# Fitting a minibinder to a PqqD family protein

How does a small protein grip a surface that is greasy in one place, charged in another and edged with bare backbone? This site on a PqqD family protein from an Oscillospiraceae bacterium has an exposed strand edge, hydrophobic patches and lysines beside an aspartate. A binder must displace water from it while compensating the polar groups it buries.

The target sequence is: MKLKYNFVMNKVADKTVAVAVGDDLANFGGFIKMNDTGAFIFGLLKKDITKEEIINAVMNEYEGVTKPEAEASVSEFLDQLKQSDVIE

The starting minibinder, of 91 residues, is: SKFEKAIAIMDEVLRIAEENKDDPKPEKIEEMEQLIIKGWRVLLGEDSKVPIVNLSGDSPPLTFIEATDIARVLKNVWKKELEKELAAANQ

Folding the sequences together gives this model.
């Protein structure tokens, strides 16, 4: 799975905001505001990646996160992205 | 062009931000948010959806700092798109 559109990501206060650029601007207006964990996952989705690879990357990046916690957080984040129609 | 109009609206957001930086009132923050949405609608049409997707875990609305920084980000992104549009027109 990967993002449908080319996004640029910018820090906005203590959050991250993604905005579609180029030809994709016409296909996705608005923006996506994310916390640090969401921004980490979003960055991984710029290239084709599996859900299990994302879960493993989250566990490696964030000390003390259990696999069930990572699975829940990644699943919820991916479901929200799918609802916004930004995943291939 | 539509990008010039949208950029001008972001300049208005930044003007409001500068005038209110020492004591931002909720009504001014809301005005900034509505102008950000208006910038998108200038580009995409009045009837367009403007998805403001909040995946950060906190509740809306935007803070004063967030609205200010978003206006700067959008201005820069849209300036790059305007430059592409002008370059294509000169071909």
């Amino acid at each position: 799975m990967k993002l449908k559109y080319n996004f640029v990501m910018n820090k906005v206060a203590d959050k991250t905001v993604a905005v579609a650029v180029g030809d994709d601007l016409a296909n996705f207006g608005g923006f996506i505001k994310m916390n640090d964990t969401g921004a980490f996952i979003f960055g991984l989705l710029k290239k084709d990646i599996t859900k299990e690879e994302i879960i493993n990357a989250v566990m490696n990046e964030y000390e003390g996160v259990t696999k069930p916690e990572a699975e829940a957080s990644v699943s919820e984040f991916l479901d929200q992205l799918k609802q916004s129609d930004v995943i291939e | 062009s539509k990008f010039e109009k949208a950029i001008a609206i972001m300049d208005e957001v930044l003007r409001i931000a500068e005038e209110n930086k020492d004591d931002p009132k909720p009504e001014k923050i809301e005005e900034m948010e509505q102008l950000i949405i208006k910038g998108w609608r200038v580009l995409l049409g009045e009837d367009s959806k403007v998805p403001i997707v909040n995946l950060s875990g906190d509740s809306p609305p935007l803070t004063f700092i967030e609205a200010t920084d978003i206006a700067r980000v959008l201005k820069n992104v849209w300036k790059k798109e305007l430059e592409k549009e002008l370059a294509a027109a000169n071909q």

All structures and binding outcomes here are computational estimates, and none has been measured.

The binder starts with its short strand paired against the target's Phe31 to Lys33 and its third helix lying across the neighbouring sheet. Every edit is made in the binder, and each mutant is built on and compared with the current lead, the best design so far.

## 1. Positions 51 and 56

What follows from changing proline 51 to glutamine and serine 56 to glutamate? Binding is expected to stay about the same, so the starting design remains. In the strand, Gln51 adds a backbone hydrogen bond to target Gly29. In the loop, Glu56 gains a salt bridge to target Lys15, but binder Asp58 loses its own, and the backbone bond from position 56 to target Lys33 disappears. Gains and losses may cancel.

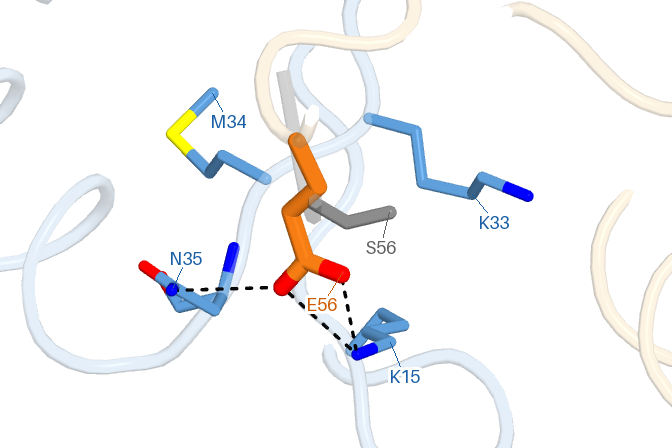
Serine 56 (gray) to glutamate (orange), with target Lys15, Lys33 and Asn35 in blue. Each close-up shows one of several predicted models, with close polar atoms joined by dashes; the discussion ignores those that don't recur across predictions.

## 2. Position 66

What about glutamate 66 to arginine? This is expected to hurt greatly. Glu66, in the third helix, sits near target Asp14 but forms a salt bridge with target Lys33. Reversing its charge probably spoils that pairing, though the mutant cannot be placed reliably enough to tell.

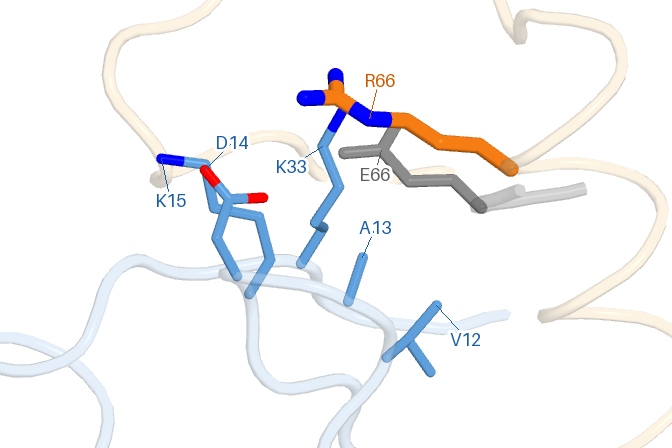
Glutamate 66 to arginine, near target Asp14, Lys15 and Lys33.

## 3. Positions 53 and 56

Suppose we change valine 53 to isoleucine and serine 56 to alanine? The pair is expected to help, and becomes the current lead. Ile53 keeps the strand pairing and reaches target Phe28 as well as Ile32, while Ala56 keeps its backbone bond to target Lys33. Extra hydrophobic burial is a plausible reason, but neither edit is tested alone.

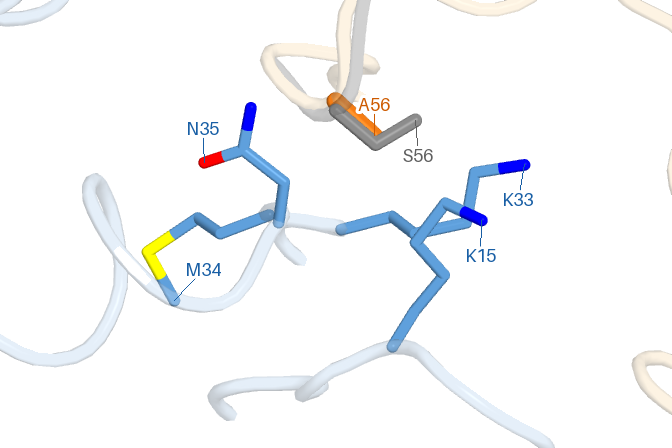
Serine 56 to alanine, beside target Lys33, Met34 and Asn35.

## 4. Positions 36 and 66

How do isoleucine 36 to arginine and glutamate 66 to valine fare? They are expected to hurt badly. Arg36, in the second helix, rests against target Phe31. Val66 still touches target Val12 but cannot form the salt bridge to Lys33, a likely cost, although the arginine may share the blame.

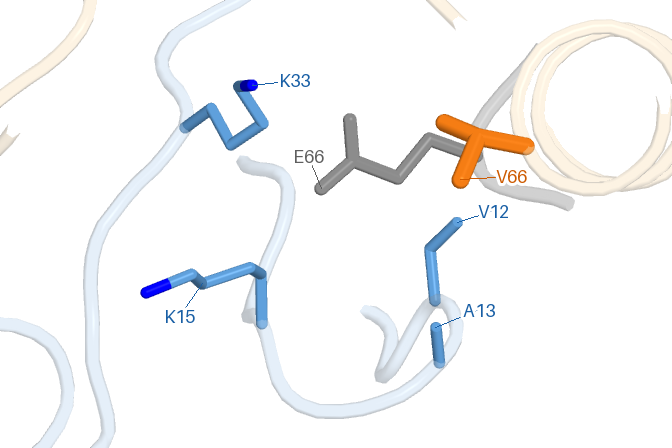
Glutamate 66 to valine, with target Val12 and Lys33.

## 5. Position 56

What does alanine 56 to methionine do? It is expected to hurt. The residue leaves target Lys15, Lys33 and Met34 for Ser73 and Phe77, and binder Asp58 loses both its salt bridges. The long side chain seems to pull the loop out of place.

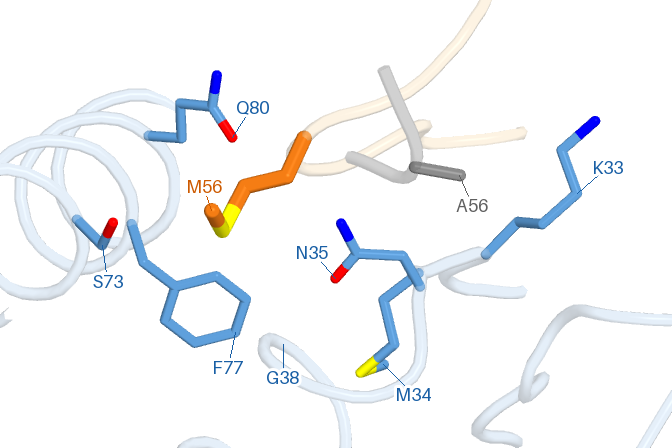
Alanine 56 to methionine, among target Lys33, Ser73, Phe77 and Gln80.

## 6. Positions 53 and 54

And isoleucine 53 to alanine with asparagine 54 to leucine? This mutant is expected to hurt severely. The backbone at position 53 now pairs with target Gly29 and Phe31 instead of Phe31 and Lys33. The strand has slipped, perhaps because alanine anchors it poorly or because Leu54 favors target Phe31.

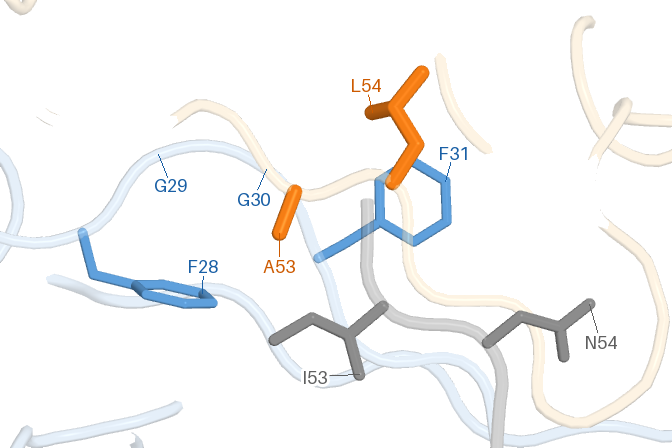
Isoleucine 53 to alanine and asparagine 54 to leucine, with the old binder laid onto the new pose, along target Phe28 to Phe31.

## 7. Position 51

What comes of proline 51 to asparagine? The edit is expected to help, and is carried forward. Asn51 retains contact with target Phe28 and Phe31 and bonds to the backbone of Gly29 through both its own backbone and its side chain. Proline has no amide hydrogen to donate, so asparagine probably satisfies this strand edge more fully.

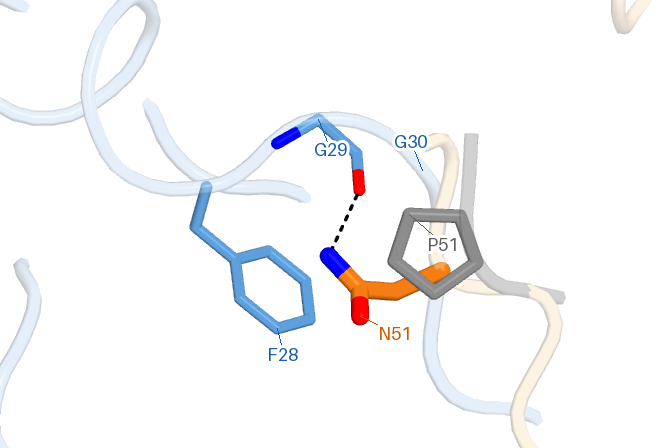
Proline 51 to asparagine, beside target Phe28, Gly29 and Gly30.

## 8. Position 51

Now, what about asparagine 51 to tyrosine? It is expected to hurt greatly. The backbone pairing survives, but the side-chain bond to target Gly29 goes. That suggests the small amide matters, and the ring's bulk may add to the cost.

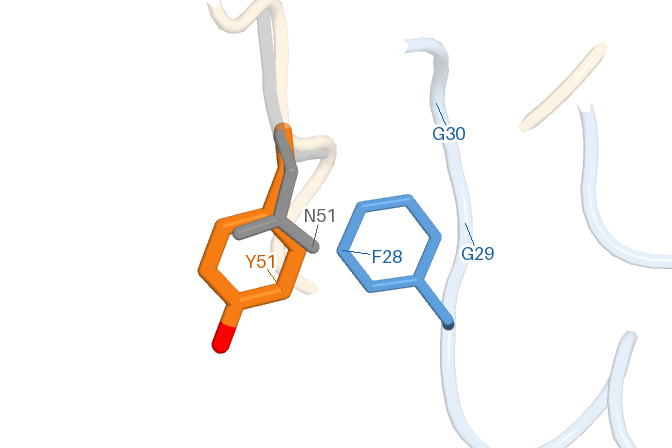
Asparagine 51 to tyrosine, beside target Phe28 and Gly29.

## 9. Position 55

How does the loop take leucine 55 to tryptophan? The change is expected to hurt substantially. Leu55 nestles among target Ile32, Phe77, Gln80 and Leu81. Tryptophan keeps these, adds target Met34 and Phe42, and hydrogen-bonds to Gln80. The contacts do not explain the setback, though crowding is possible.

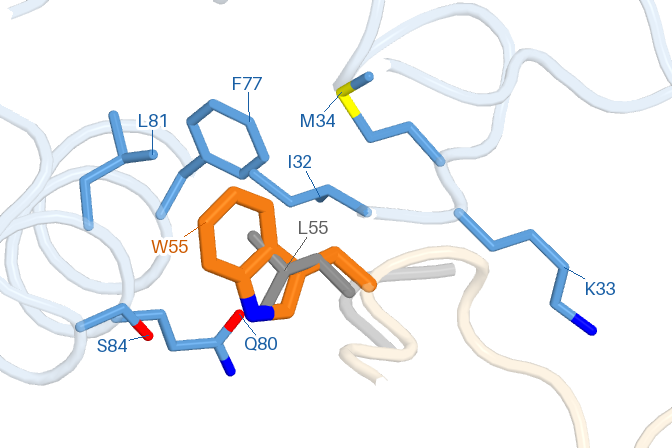
Leucine 55 to tryptophan, among target Ile32, Phe77, Gln80 and Leu81.

## 10. Position 66

What if we change glutamate 66 to aspartate? This is expected to hurt sharply. Asp66 forms salt bridges with target Lys15 and Lys33, yet both it and binder Ile70 lose touch with target Val12, and binder Asp69 loses its bond to target Ala13. Apparently reach matters as well as charge.

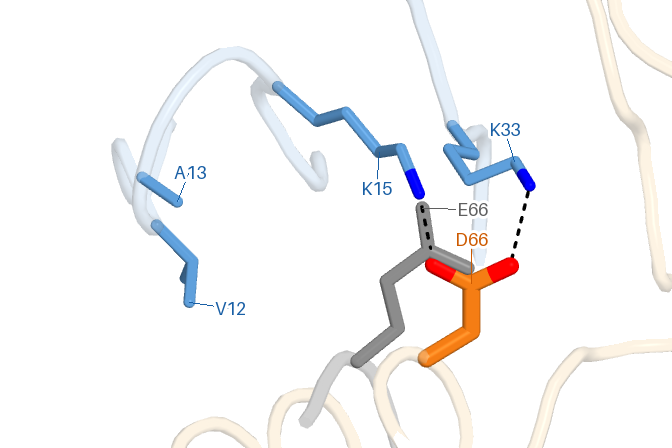
Glutamate 66 to aspartate, with target Val12, Lys15 and Lys33.

## 11. Positions 65 and 69

Where do isoleucine 65 to proline and aspartate 69 to arginine take us? Together they are expected to hurt a great deal. Position 65 loses its faint contact with target Ala13, and Arg69 lacks aspartate's hydrogen bond to that residue's backbone. Proline may also distort the helix, but the effects cannot be separated.

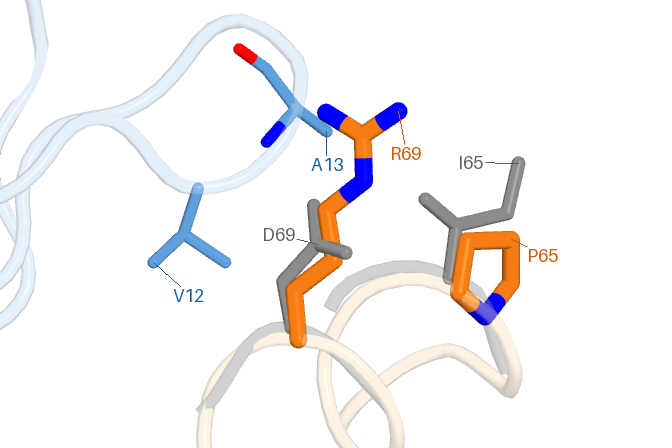
Isoleucine 65 to proline and aspartate 69 to arginine, near target Val12 and Ala13.

## 12. Positions 54 and 66

What of asparagine 54 to glutamate with glutamate 66 to tryptophan? The combination is expected to hurt badly. Glu54 takes over the salt bridge to target Lys33, and Trp66 lies against target Val12, Lys15 and Lys33. Binder Ala56 loses its backbone bond to that same Lys33, so the relocated bridge may not compensate for a disturbed loop.

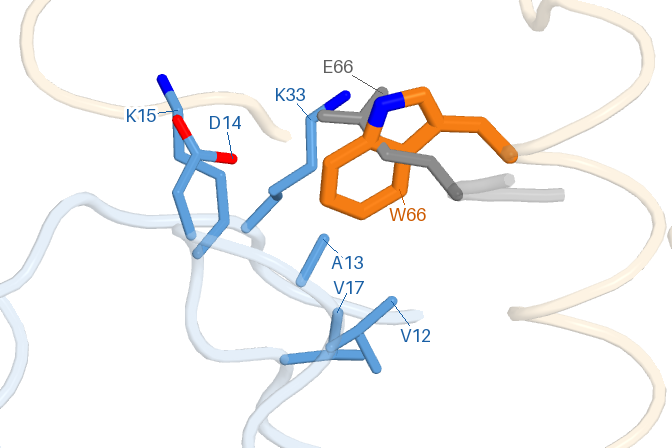
Glutamate 66 to tryptophan, among target Val12, Lys15 and Lys33.

## 13. Positions 40 and 65

What happens with tryptophan 40 to tyrosine and isoleucine 65 to arginine? They are expected to help, and this mutant becomes the current lead. From the second helix, Tyr40 still covers target Gly29 and Gly30, while adding contact with Leu25 and a hydrogen bond to the Gly30 backbone. Arg65 settles more firmly against target Ala13. Either edit could contribute.

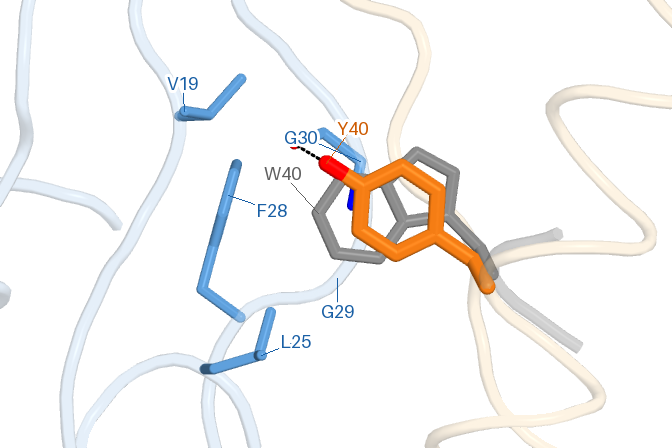
Tryptophan 40 to tyrosine, with target Leu25, Gly29 and Gly30.

## 14. Positions 40 and 65

And tyrosine 40 to phenylalanine with arginine 65 to histidine? These are expected to hurt. Both positions keep their packing partners, but Phe40 has no hydroxyl to offer target Gly30. That points toward the hydrogen bond, although His65 could matter, as could binder Val77 parting from target Val19.

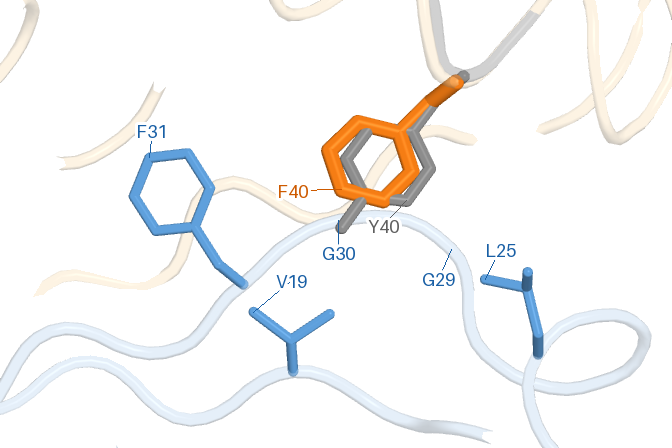
Tyrosine 40 to phenylalanine, with target Leu25, Gly29 and Gly30.

## 15. Position 53

How does the strand respond to isoleucine 53 to lysine? Little change is expected, and isoleucine stays. Lys53 keeps the backbone bonds and contact with target Ile32, trading Phe28 for Ser84. Its long hydrocarbon stem probably stands in for isoleucine.

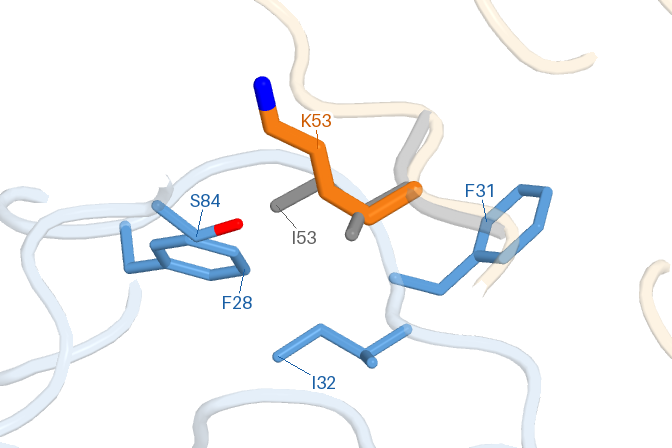
Isoleucine 53 to lysine, among target Phe28, Ile32 and Ser84.

## 16. Positions 65 and 69

Suppose we change arginine 65 to glutamate and aspartate 69 to glutamate? The expected effect is roughly neutral, so the current lead stands. Packing against target Ala13 and Val12 persists, while the hydrogen bond from position 69 to Ala13 disappears. Neither that bond nor a positive charge at 65 appears essential.

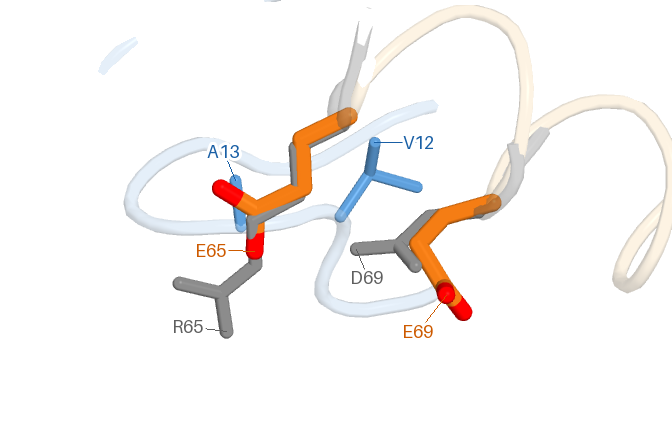
Arginine 65 and aspartate 69 each to glutamate, near target Val12 and Ala13.

## 17. Position 66

What does glutamate 66 to tyrosine bring? It is expected to hurt greatly. Tyr66 hydrogen-bonds to target Asp14 but gives up the salt bridge to Lys33, and binder Arg65 and Asp69 lose their contacts with target Ala13. The new bond seems a poor exchange.

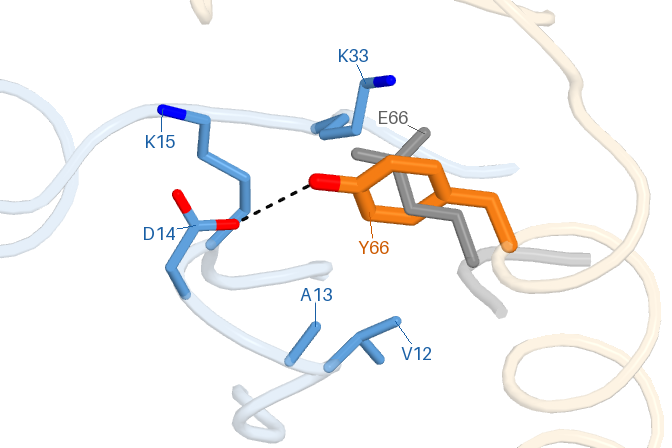
Glutamate 66 to tyrosine, with target Asp14, Lys15 and Lys33.

## 18. Positions 36 and 69

How about isoleucine 36 to glutamate and aspartate 69 to tyrosine? The pair is expected to hurt severely. Position 36 still only grazes target Phe31. Tyr69 lacks the bond to target Ala13, and binder Leu44, Ile70 and Val77 lose hydrophobic contacts. Since mutant 16 tolerates losing that bond, disturbed helix packing is the likelier cause.

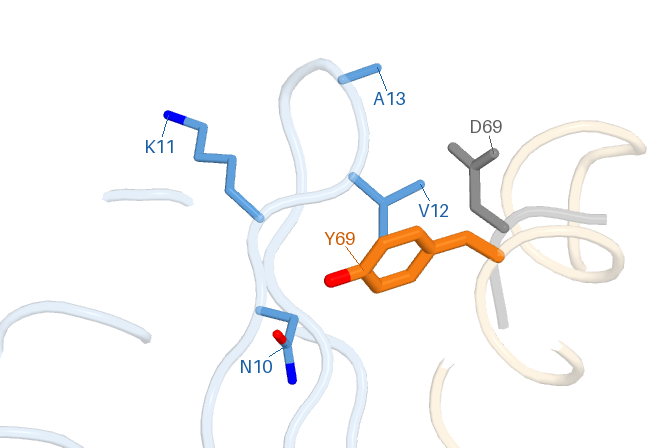
Aspartate 69 to tyrosine, along target Asn10 to Ala13.

## What the target asks of a binder

The best design is mutant 13, predicted to bind far better than the start, with a confidently modelled interface. It carries Tyr40, Asn51, Ile53, Ala56 and Arg65.

Its sequence is: SKFEKAIAIMDEVLRIAEENKDDPKPEKIEEMEQLIIKGYRVLLGEDSKVNIINLAGDSPPLTFREATDIARVLKNVWKKELEKELAAANQ

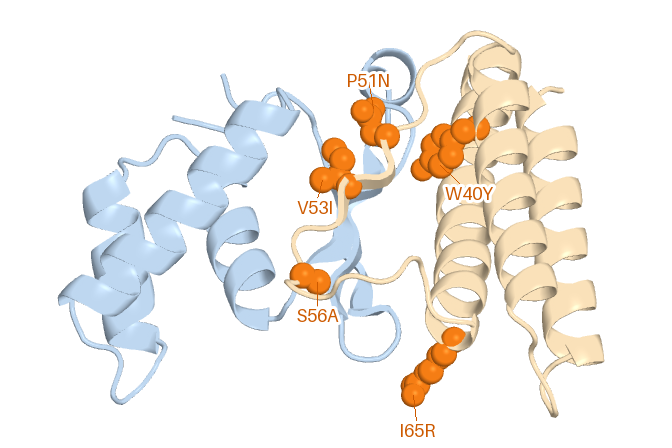
The final complex, with the target pale blue, the binder pale orange and side chains that differ from the start as orange spheres.

The predictions favor a binder strand paired in register with target Gly29, Phe31 and Lys33. Along it and the adjoining loop, they prefer a small amide at 51, enough hydrocarbon at 53 to reach target Ile32, leucine over tryptophan at 55, and a small residue at 56 that leaves binder Asp58 paired with the target's lysines.

On the binder's helices, they favor tyrosine at 40, plausibly for its bond to target Gly30, and especially glutamate at 66, which reaches both target Val12 and Lys33. Position 65 accepts either charge, and 69 accepts either acid, at least in the combinations tried.

They argue against replacing Glu66 or adding bulk at 51, 55 or 56. With less certainty, because those edits come in pairs, they also discourage alanine at 53, proline at 65, charge at 36 and large residues at 69.